Biochemist: A phenylalanine juts from a helix of our target, a Bacillus protein containing a LexA repressor DNA-binding domain.

The target sequence is: MRKITERQFETLQVIENYINEKGFAPTYRELMNMLGLTSPSTVKGLLDALKRKEYVTWEAGSPRTLKVIK

The starting antibody Fv is: VH: QVQLVQSGAEVKKPGSSVKVSCKASGGVSIINIISWVRQAPGQGLEWMGWILLLLDKTNYAQKFQGRVIITADESSNTAYMELNSLKSEDTAVYYCAKHYIEFIGGSSSSPYSWLDIWGQGTMVTVSS VL: DIVLTQTPLSLPVSLGDQASISCRSSQSLLYSKGENALHWYLQKPGQSPKLLIYKGSTRFSGVPDRFSGSGSGTDFTLKISRVEAEDLGVYFCSQTDKNLRSTFGAGTKLELK

Modelled complex:
């Protein structure tokens, strides 16, 4: 089991909640706002870490393709 | 579609242990926080503890500290609750339930949380 | 731990009646963003509990609008404007605190007279 940080866990939950509520994935901007972050690069860092740990995936260059791997 | 499916009913003798499983499927998994809640016959709901596997954390109600062990297995997507040193007072239906956590922007804000998905329950009867 | 006190513990009704259930908390459940960390669950006979209302007043998906939650801080109310047969069961108020530890009220059994 690859452990994550508390901030990465929050990110997973926010993505899952958004998808369950809306029926589609959030954009980076939407996710940034929901996490209370001011920098898109911080959101990218969280997502890259989660992808390396195989908890999320997306299609590069394609908006709204973010998925939580379950 | 989203489900928590629990193991079947058990009959146990005083002094023994029970281990109840809770398998997540659909849109829920053990990456979520899973709580265990019990209900003695004709009684209310009593929270026992939770597990957050991805942070390697558990939290137990003081009443059950030392007797309850909550674990999870990522490969089977299953959480477990083990209750040791069983007494007749432990006769109850045991539920697992998933936390929904609503995070609010800003690092100083406390999140809201509630139990949005519940398993079907597992009857554990403790009798001689 | 936060203690939740429900009244009444038993509420006999006729179908079509208005029903009202009170929940009082030993500590304020009003969070800094202005919403309350108080939730309501319904357990129908022979079933597991199901979420009904969260954050004091927000109905969960699929919950009819005859259910309403109100109150703030320490004093909360669940109302059913016209009781139907499928509303019978036990209602629990609950809170989950900042450490995700939950407590429940003792329950209010809504039953036919």
């Amino acid at each position: 089991m690859r452990k994550i940080t508390e901030r990465q866990f929050e990110t997973l939950q926010v993505i899952e909640n958004y998808i369950n509520e809306k029926g589609f994935a959030p954009t980076y901007r939407e996710l940034m706002n929901m996490l209370g972050l001011t920098s898109p690069s911080t959101v990218k860092g969280l997502l890259d870490a989660l992808k390396r740990k195989e908890y999320v995936t997306w299609e590069a260059g394609s908006p709204r393709t973010l998925k939580v791997i379950k | 579609q989203v489900q928590l499916v629990q193991s079947g009913a058990e009959v146990k003798k005083p002094g023994s242990s029970v281990k109840v499983s809770c398998k997540a499927s659909g849109g829920v998994s053990i990456i979520n926080i899973i709580s265990w809640v019990r209900q003695a016959p004709g009684q209310g709901l009593e929270w026992m503890g939770w597990i957050l596997l991805l942070l390697d954390k558990t939290n137990y109600a003081q009443k059950f500290q030392g007797r309850v062990i909550i674990t999870a297995d990522e490969s089977s997507n299953t959480a477990y609750m083990e209750l040791n040193s069983l007494k007749s007072e432990d006769t109850a239906v045991y539920y697992c339930a998933k936390h929904y956590i609503e995070f609010i922007g800003g690092s100083s804000s406390s999140p809201y949380s509630w139990l949005d998905i519940w398993g079907q329950g597992t009857m554990v009867t403790v009798s001689s | 731990d936060i203690v939740l006190t429900q009244t009444p513990l038993s509420l006999p009704v006729s179908l079509g009646d208005q029903a009202s259930i009170s929940c009082r908390s030993s500590q304020s459940l009003l969070y800094s963003k202005g919403e309350n960390a108080l939730h309501w669950y319904l357990q129908k006979p022979g079933q597991s509990p199901k979420l009904l209302i969260y954050k004091g007043s927000t109905r969960f998906s699929g919950v009819p609008d005859r259910f309403s939650g109100s109150g703030s801080g320490t004093d909360f109310t669940l109302k059913i404007s016209r009781v139907e047969a499928e509303d019978l069961g036990v209602y629990f108020c609950s809170q989950t605190d900042k450490n995700l530890r939950s407590t429940f009220g003792a329950g209010t059994k809504l039953e036919l007279k």

Structural biologist: The structures and binding changes here are all computed, not measured. Numbering is sequential along each chain; antibody residues are marked heavy or light, and the rest are the target's.

Biochemist: If we substitute N to M at heavy position 32 and G to V at heavy 105, do we lose affinity?

Structural biologist: Yes, predicted affinity falls. Valine meets M34, but methionine gives up a hydrogen bond to E16, perhaps the costlier change.

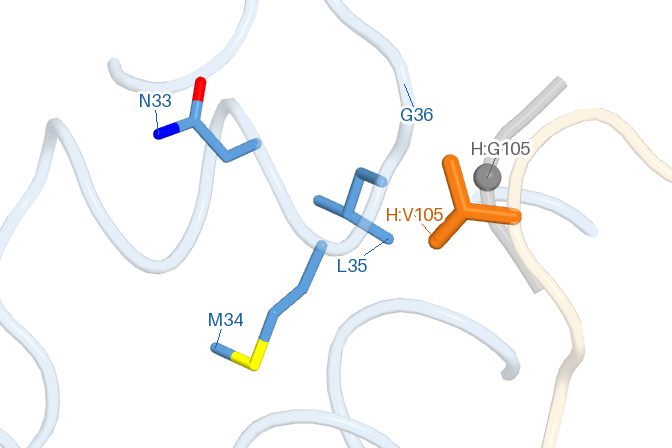
G to V at heavy 105 near M34, with the old side chain gray, the new orange and the target blue. These views use one predicted model apiece and draw its polar contacts as dashes; a bond that most other predictions lack is treated as absent in the text.

Biochemist: Is the binder improved by L to F at heavy 52 and G to I at heavy 105?

Structural biologist: It appears not; predicted binding worsens sharply. The leucine lay against F9, but this variant cannot be placed reliably, leaving the cause unclear.

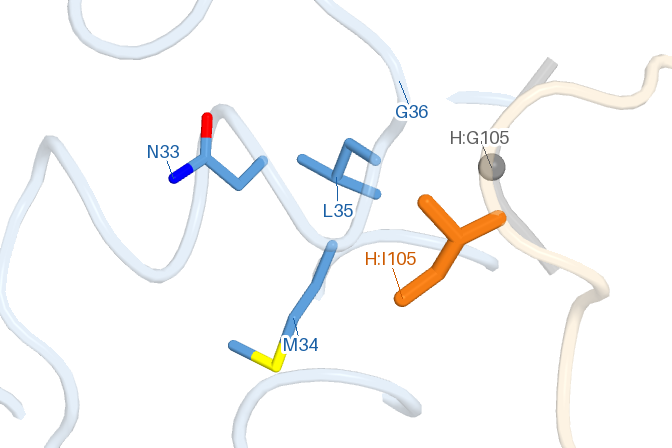
G to I at heavy 105 near M34 and L35, overlaid on the earlier pose.

Biochemist: What would you expect from N to R at heavy 32 and L to A at heavy 54?

Structural biologist: Probably stronger binding. In CDR-H1, positively charged arginine turns the E16 hydrogen bond into a salt bridge. In CDR-H2, alanine loses M1 but keeps the backbone hydrogen bond to I4. Both substitutions carry forward.

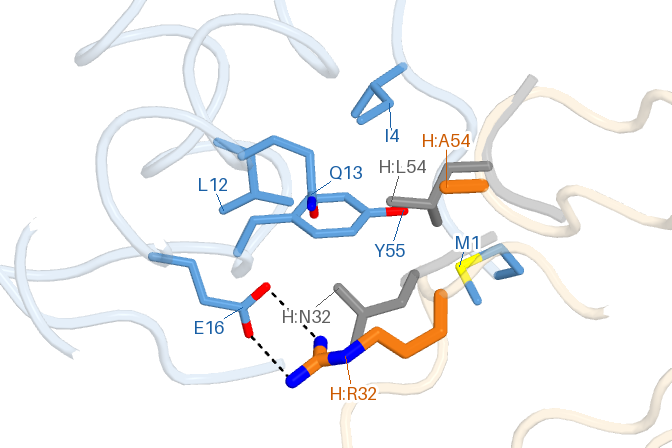
N to R at heavy 32 and L to A at heavy 54, with E16 and I4.

Biochemist: Say whether Y to G at heavy 100 and F to R at heavy 103 raise binding.

Structural biologist: They don't; predicted binding drops. In CDR-H3, arginine gains a salt bridge to E10 but leaves F9, and glycine loses tyrosine's contact with N17. Lost packing may outweigh the charge pair.

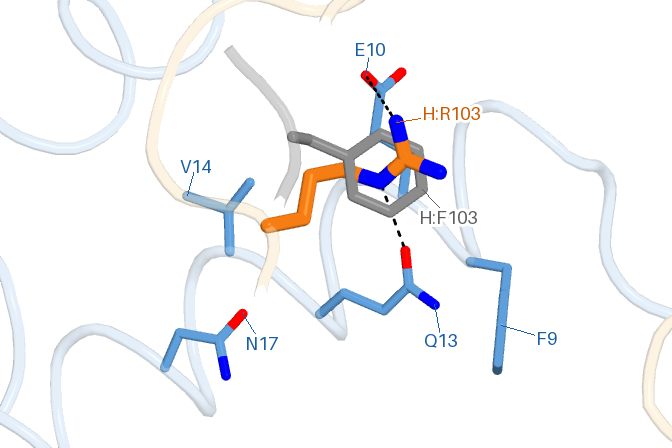
F to R at heavy 103, with F9, E10 and Q13.

Biochemist: Would L to F at heavy 55 and G to N at heavy 105 make a stronger or weaker candidate?

Structural biologist: Much weaker, the predictions suggest. Phenylalanine adds I4 and T5, and asparagine bonds to N33's backbone. Those gains don't explain the decline.

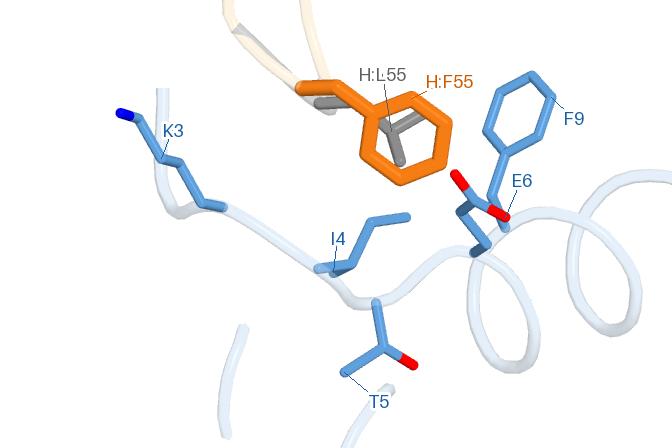
L to F at heavy 55, with I4, T5, E6 and F9.

Biochemist: Does binding get worse or better with I to T at heavy 31 and F to Y at heavy 103?

Structural biologist: Better, by prediction. Threonine still touches Y55, while tyrosine keeps E10 and Q13, polar neighbours that may suit its hydroxyl. It leaves F9, which heavy R32 and heavy A54 now reach. This becomes the best design so far.

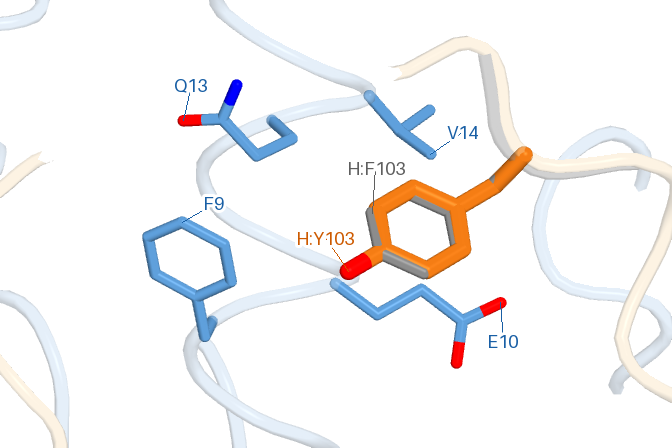
F to Y at heavy 103, with F9, E10 and Q13.

Biochemist: Do we lose affinity with A to Y at heavy 54 and Y to K at heavy 100?

Structural biologist: Yes, predicted affinity plunges. Lysine hydrogen-bonds to N17 and the new tyrosine reaches L12 and Y55, but heavy R32 loses F9, L12 and Q13. The ring may crowd it out.

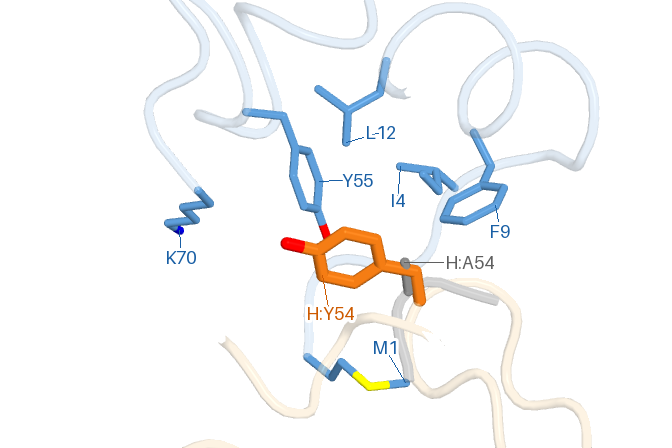
A to Y at heavy 54, with F9, L12 and Y55.

Biochemist: Do T to N at heavy 31 and G to P at heavy 105 improve the binder?

Structural biologist: Apparently not; predicted binding is essentially unchanged. Asparagine keeps Y55, and proline rests on M34, which glycine only grazed. Neither is kept.

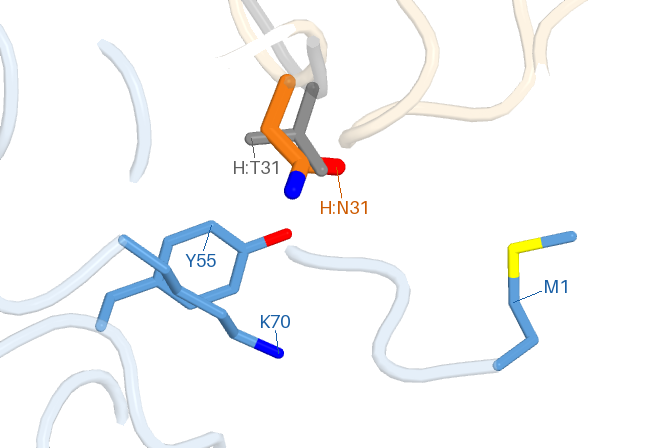
T to N at heavy 31, beside Y55.

Biochemist: What should R to V at heavy 32 and Y to L at heavy 100 do to binding?

Structural biologist: Weaken it, the model suggests. Short, uncharged valine loses the E16 salt bridge and hydrogen bonds to Q13 and K70's backbone. Leucine only brushes N17.

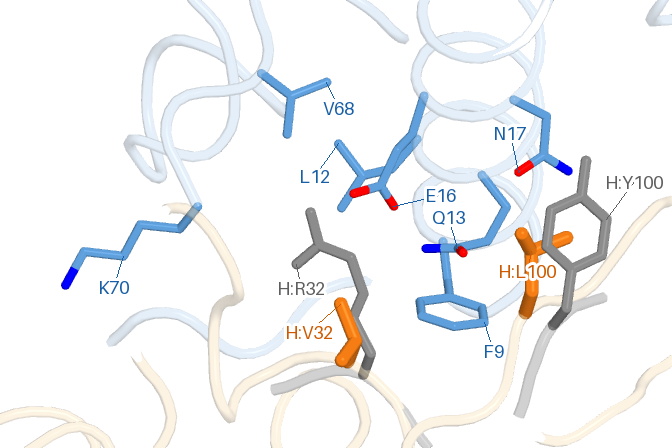
R to V at heavy 32 and Y to L at heavy 100, with E16 and N17.

Biochemist: Say whether Y to Q at heavy 100 and I to H at heavy 101 raise binding.

Structural biologist: They don't; predicted binding falls steeply. Glutamine trades packing on N17 for a hydrogen bond. Histidine keeps the backbone bond to N17 but loses F9, which probably prefers isoleucine's greasy side chain.

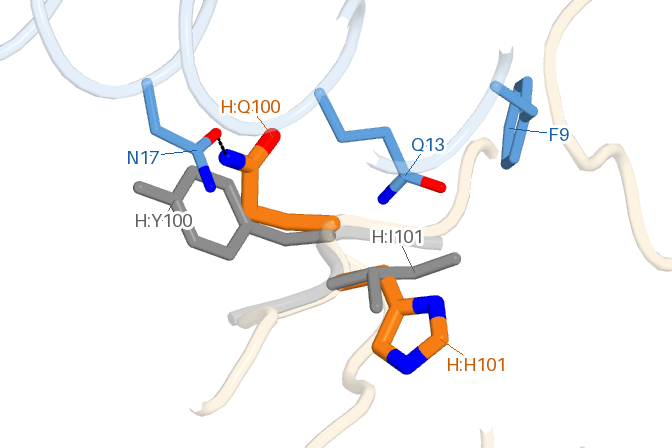
Y to Q at heavy 100 and I to H at heavy 101, with N17 and F9.

Biochemist: Is the candidate stronger or weaker with T to R at heavy 31 and D to Q at heavy 56?

Structural biologist: Weaker, as modelled. Glutamine meets K3 more fully than aspartate did, but arginine brings its positive charge close to K70, plausibly causing repulsion.

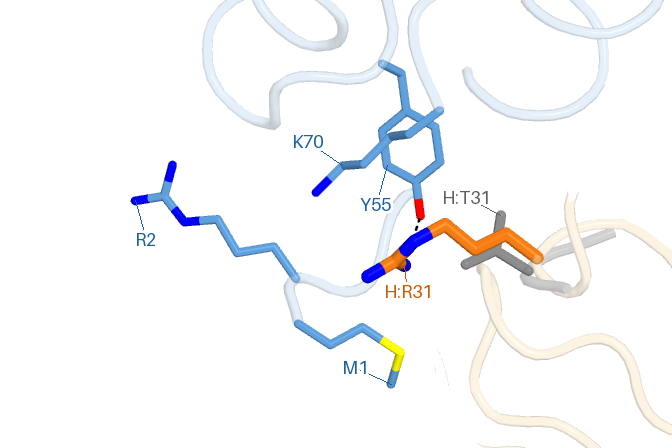
T to R at heavy 31, with M1, Y55 and K70.

Biochemist: Is binding worse or better with S to R at heavy 29 and K to G at heavy 57?

Structural biologist: Worse, by prediction. Arginine keeps K70 and adds bonds to E16 and V68's backbone, but glycine forfeits the E6 salt bridge. Since heavy R32 already pairs with E16, another arginine may add little.

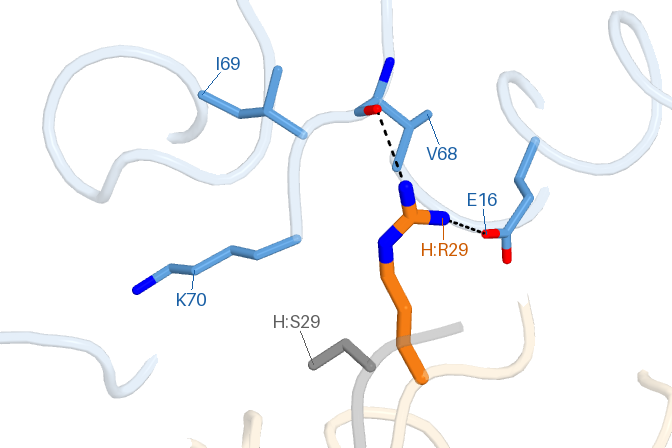
S to R at heavy 29, with E16, V68 and K70.

Biochemist: If we make R to F at heavy 32 and G to D at heavy 105, do we lose affinity?

Structural biologist: Yes, computed affinity falls. Phenylalanine still covers F9 and L12 but cannot make arginine's polar bonds, which probably matter. Aspartate, like glycine, only skims the target.

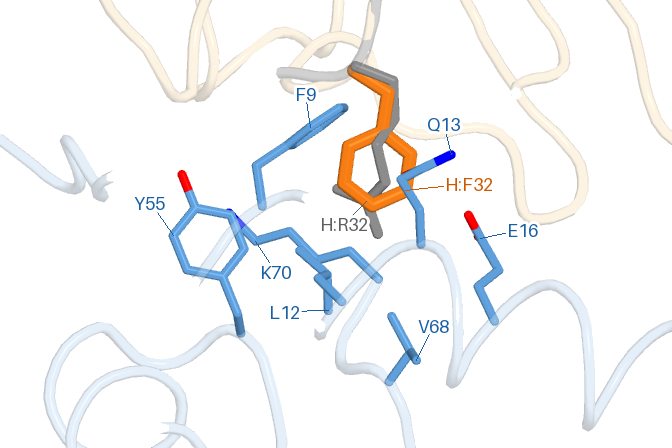
R to F at heavy 32, with F9, L12 and E16.

Biochemist: Is the binder improved by R to K at heavy 32 and Y to Q at heavy 103?

Structural biologist: It appears not; predicted binding is far worse. Lysine retains only the E16 salt bridge, hinting that charge alone cannot replace arginine's branched tip. Glutamine also exchanges Q13 for V14.

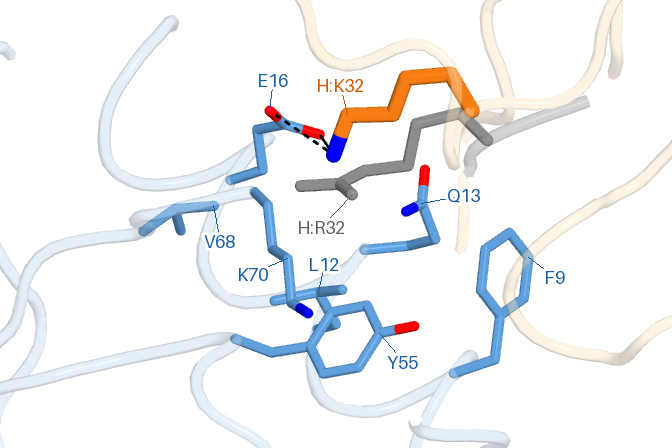
R to K at heavy 32, with Q13, E16 and K70.

Biochemist: What do you expect from L to P at heavy 52 and Y to F at heavy 100?

Structural biologist: Probably much weaker binding. Phenylalanine keeps N17, but proline, heavy R32 and heavy I101 all lose F9. Uncovering that ring is a likely cause.

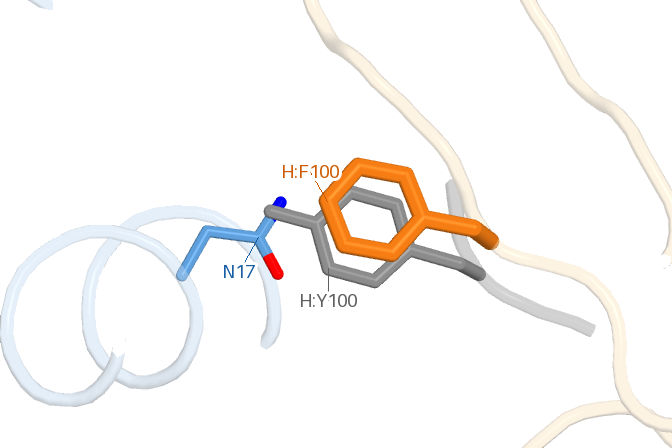
Y to F at heavy 100, beside N17.

Biochemist: Say whether D to F at heavy 56 and L to Y at light 100 raise binding.

Structural biologist: They do, in the prediction. Aspartate only grazed K3; phenylalanine lies against M1 and K3, perhaps favoring their long nonpolar stretches. Heavy S107 gains a backbone bond to L35. Neither residue at light 100 steadily touches the target, though an indirect effect is possible. Both join the best design so far.

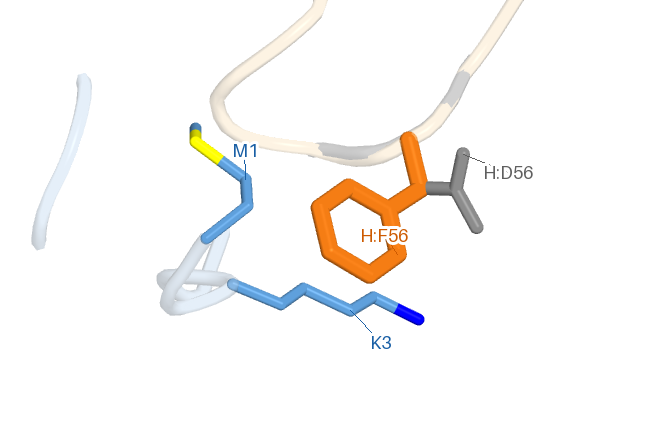
D to F at heavy 56, with M1 and K3.

Biochemist: Would L to I at heavy 55 and K to L at heavy 57 give a stronger or weaker candidate?

Structural biologist: Weaker, it seems from the model. Isoleucine loses I4, and leucine cannot pair with E6. Both trials removing that salt bridge fare worse, suggesting it helps.

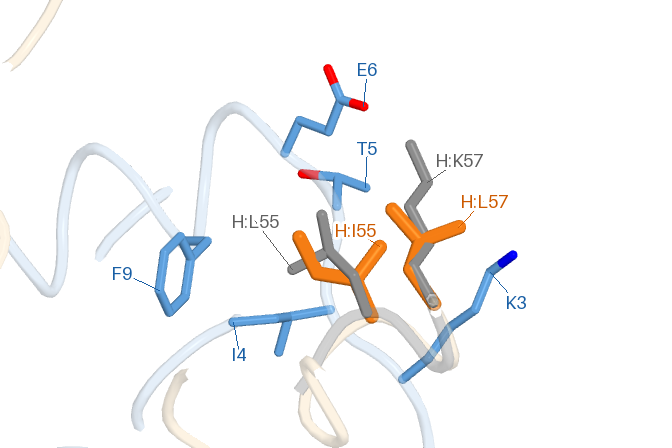
L to I at heavy 55 and K to L at heavy 57, with I4 and E6.

Biochemist: Does binding get worse or better with S to N at heavy 29 and Y to W at heavy 100?

Structural biologist: Worse, the predictions say. Asparagine keeps K70, while tryptophan shifts from N17 to E16 and N20, perhaps too bulky for tyrosine's place.

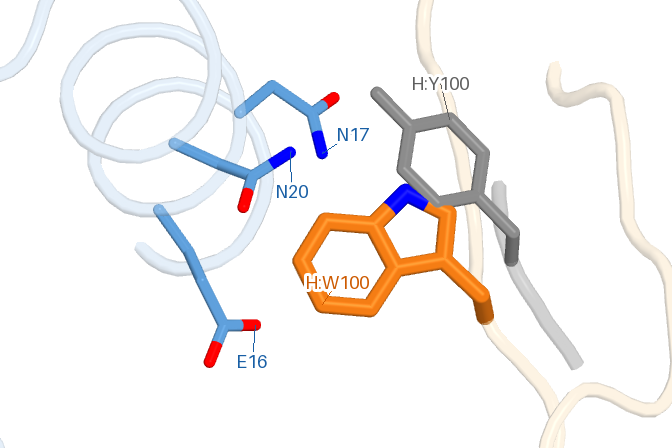
Y to W at heavy 100, with E16, N17 and N20.

Biochemist: Which design is best overall?

Structural biologist: The one with heavy T31, R32, A54, F56 and Y103, plus light Y100. It is predicted to bind far better than the start, with a confidently modelled interface.

Its sequence is: VH: QVQLVQSGAEVKKPGSSVKVSCKASGGVSITRIISWVRQAPGQGLEWMGWILLALFKTNYAQKFQGRVIITADESSNTAYMELNSLKSEDTAVYYCAKHYIEYIGGSSSSPYSWLDIWGQGTMVTVSS VL: DIVLTQTPLSLPVSLGDQASISCRSSQSLLYSKGENALHWYLQKPGQSPKLLIYKGSTRFSGVPDRFSGSGSGTDFTLKISRVEAEDLGVYFCSQTDKNYRSTFGAGTKLELK

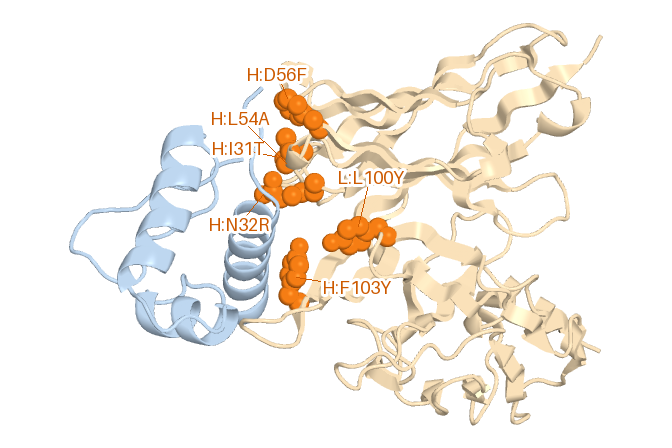
The final complex, with the target pale blue, the binder pale orange and changed side chains as orange spheres.

Biochemist: So what does this target want?

Structural biologist: Substitutions came in pairs, so individual credit is inferred. The predictions favor nonpolar cover for F9 from heavy L52, L55 and I101, with small heavy A54 bonding to I4's backbone. They favor arginine at heavy 32 for Q13, E16 and K70's backbone, and lysine at heavy 57 for E6. Aromatic rings suit heavy 56 against M1 and K3, and tyrosines suit heavy 100 against N17 and heavy 103 against E10 and Q13.

They disfavor uncovering F9, bulk at heavy 54, positive charge at heavy 31 beside K70, and giving up existing salt bridges. No replacement for glycine at heavy 105 appears in an improved design, and extra contacts alone do not ensure better predicted binding.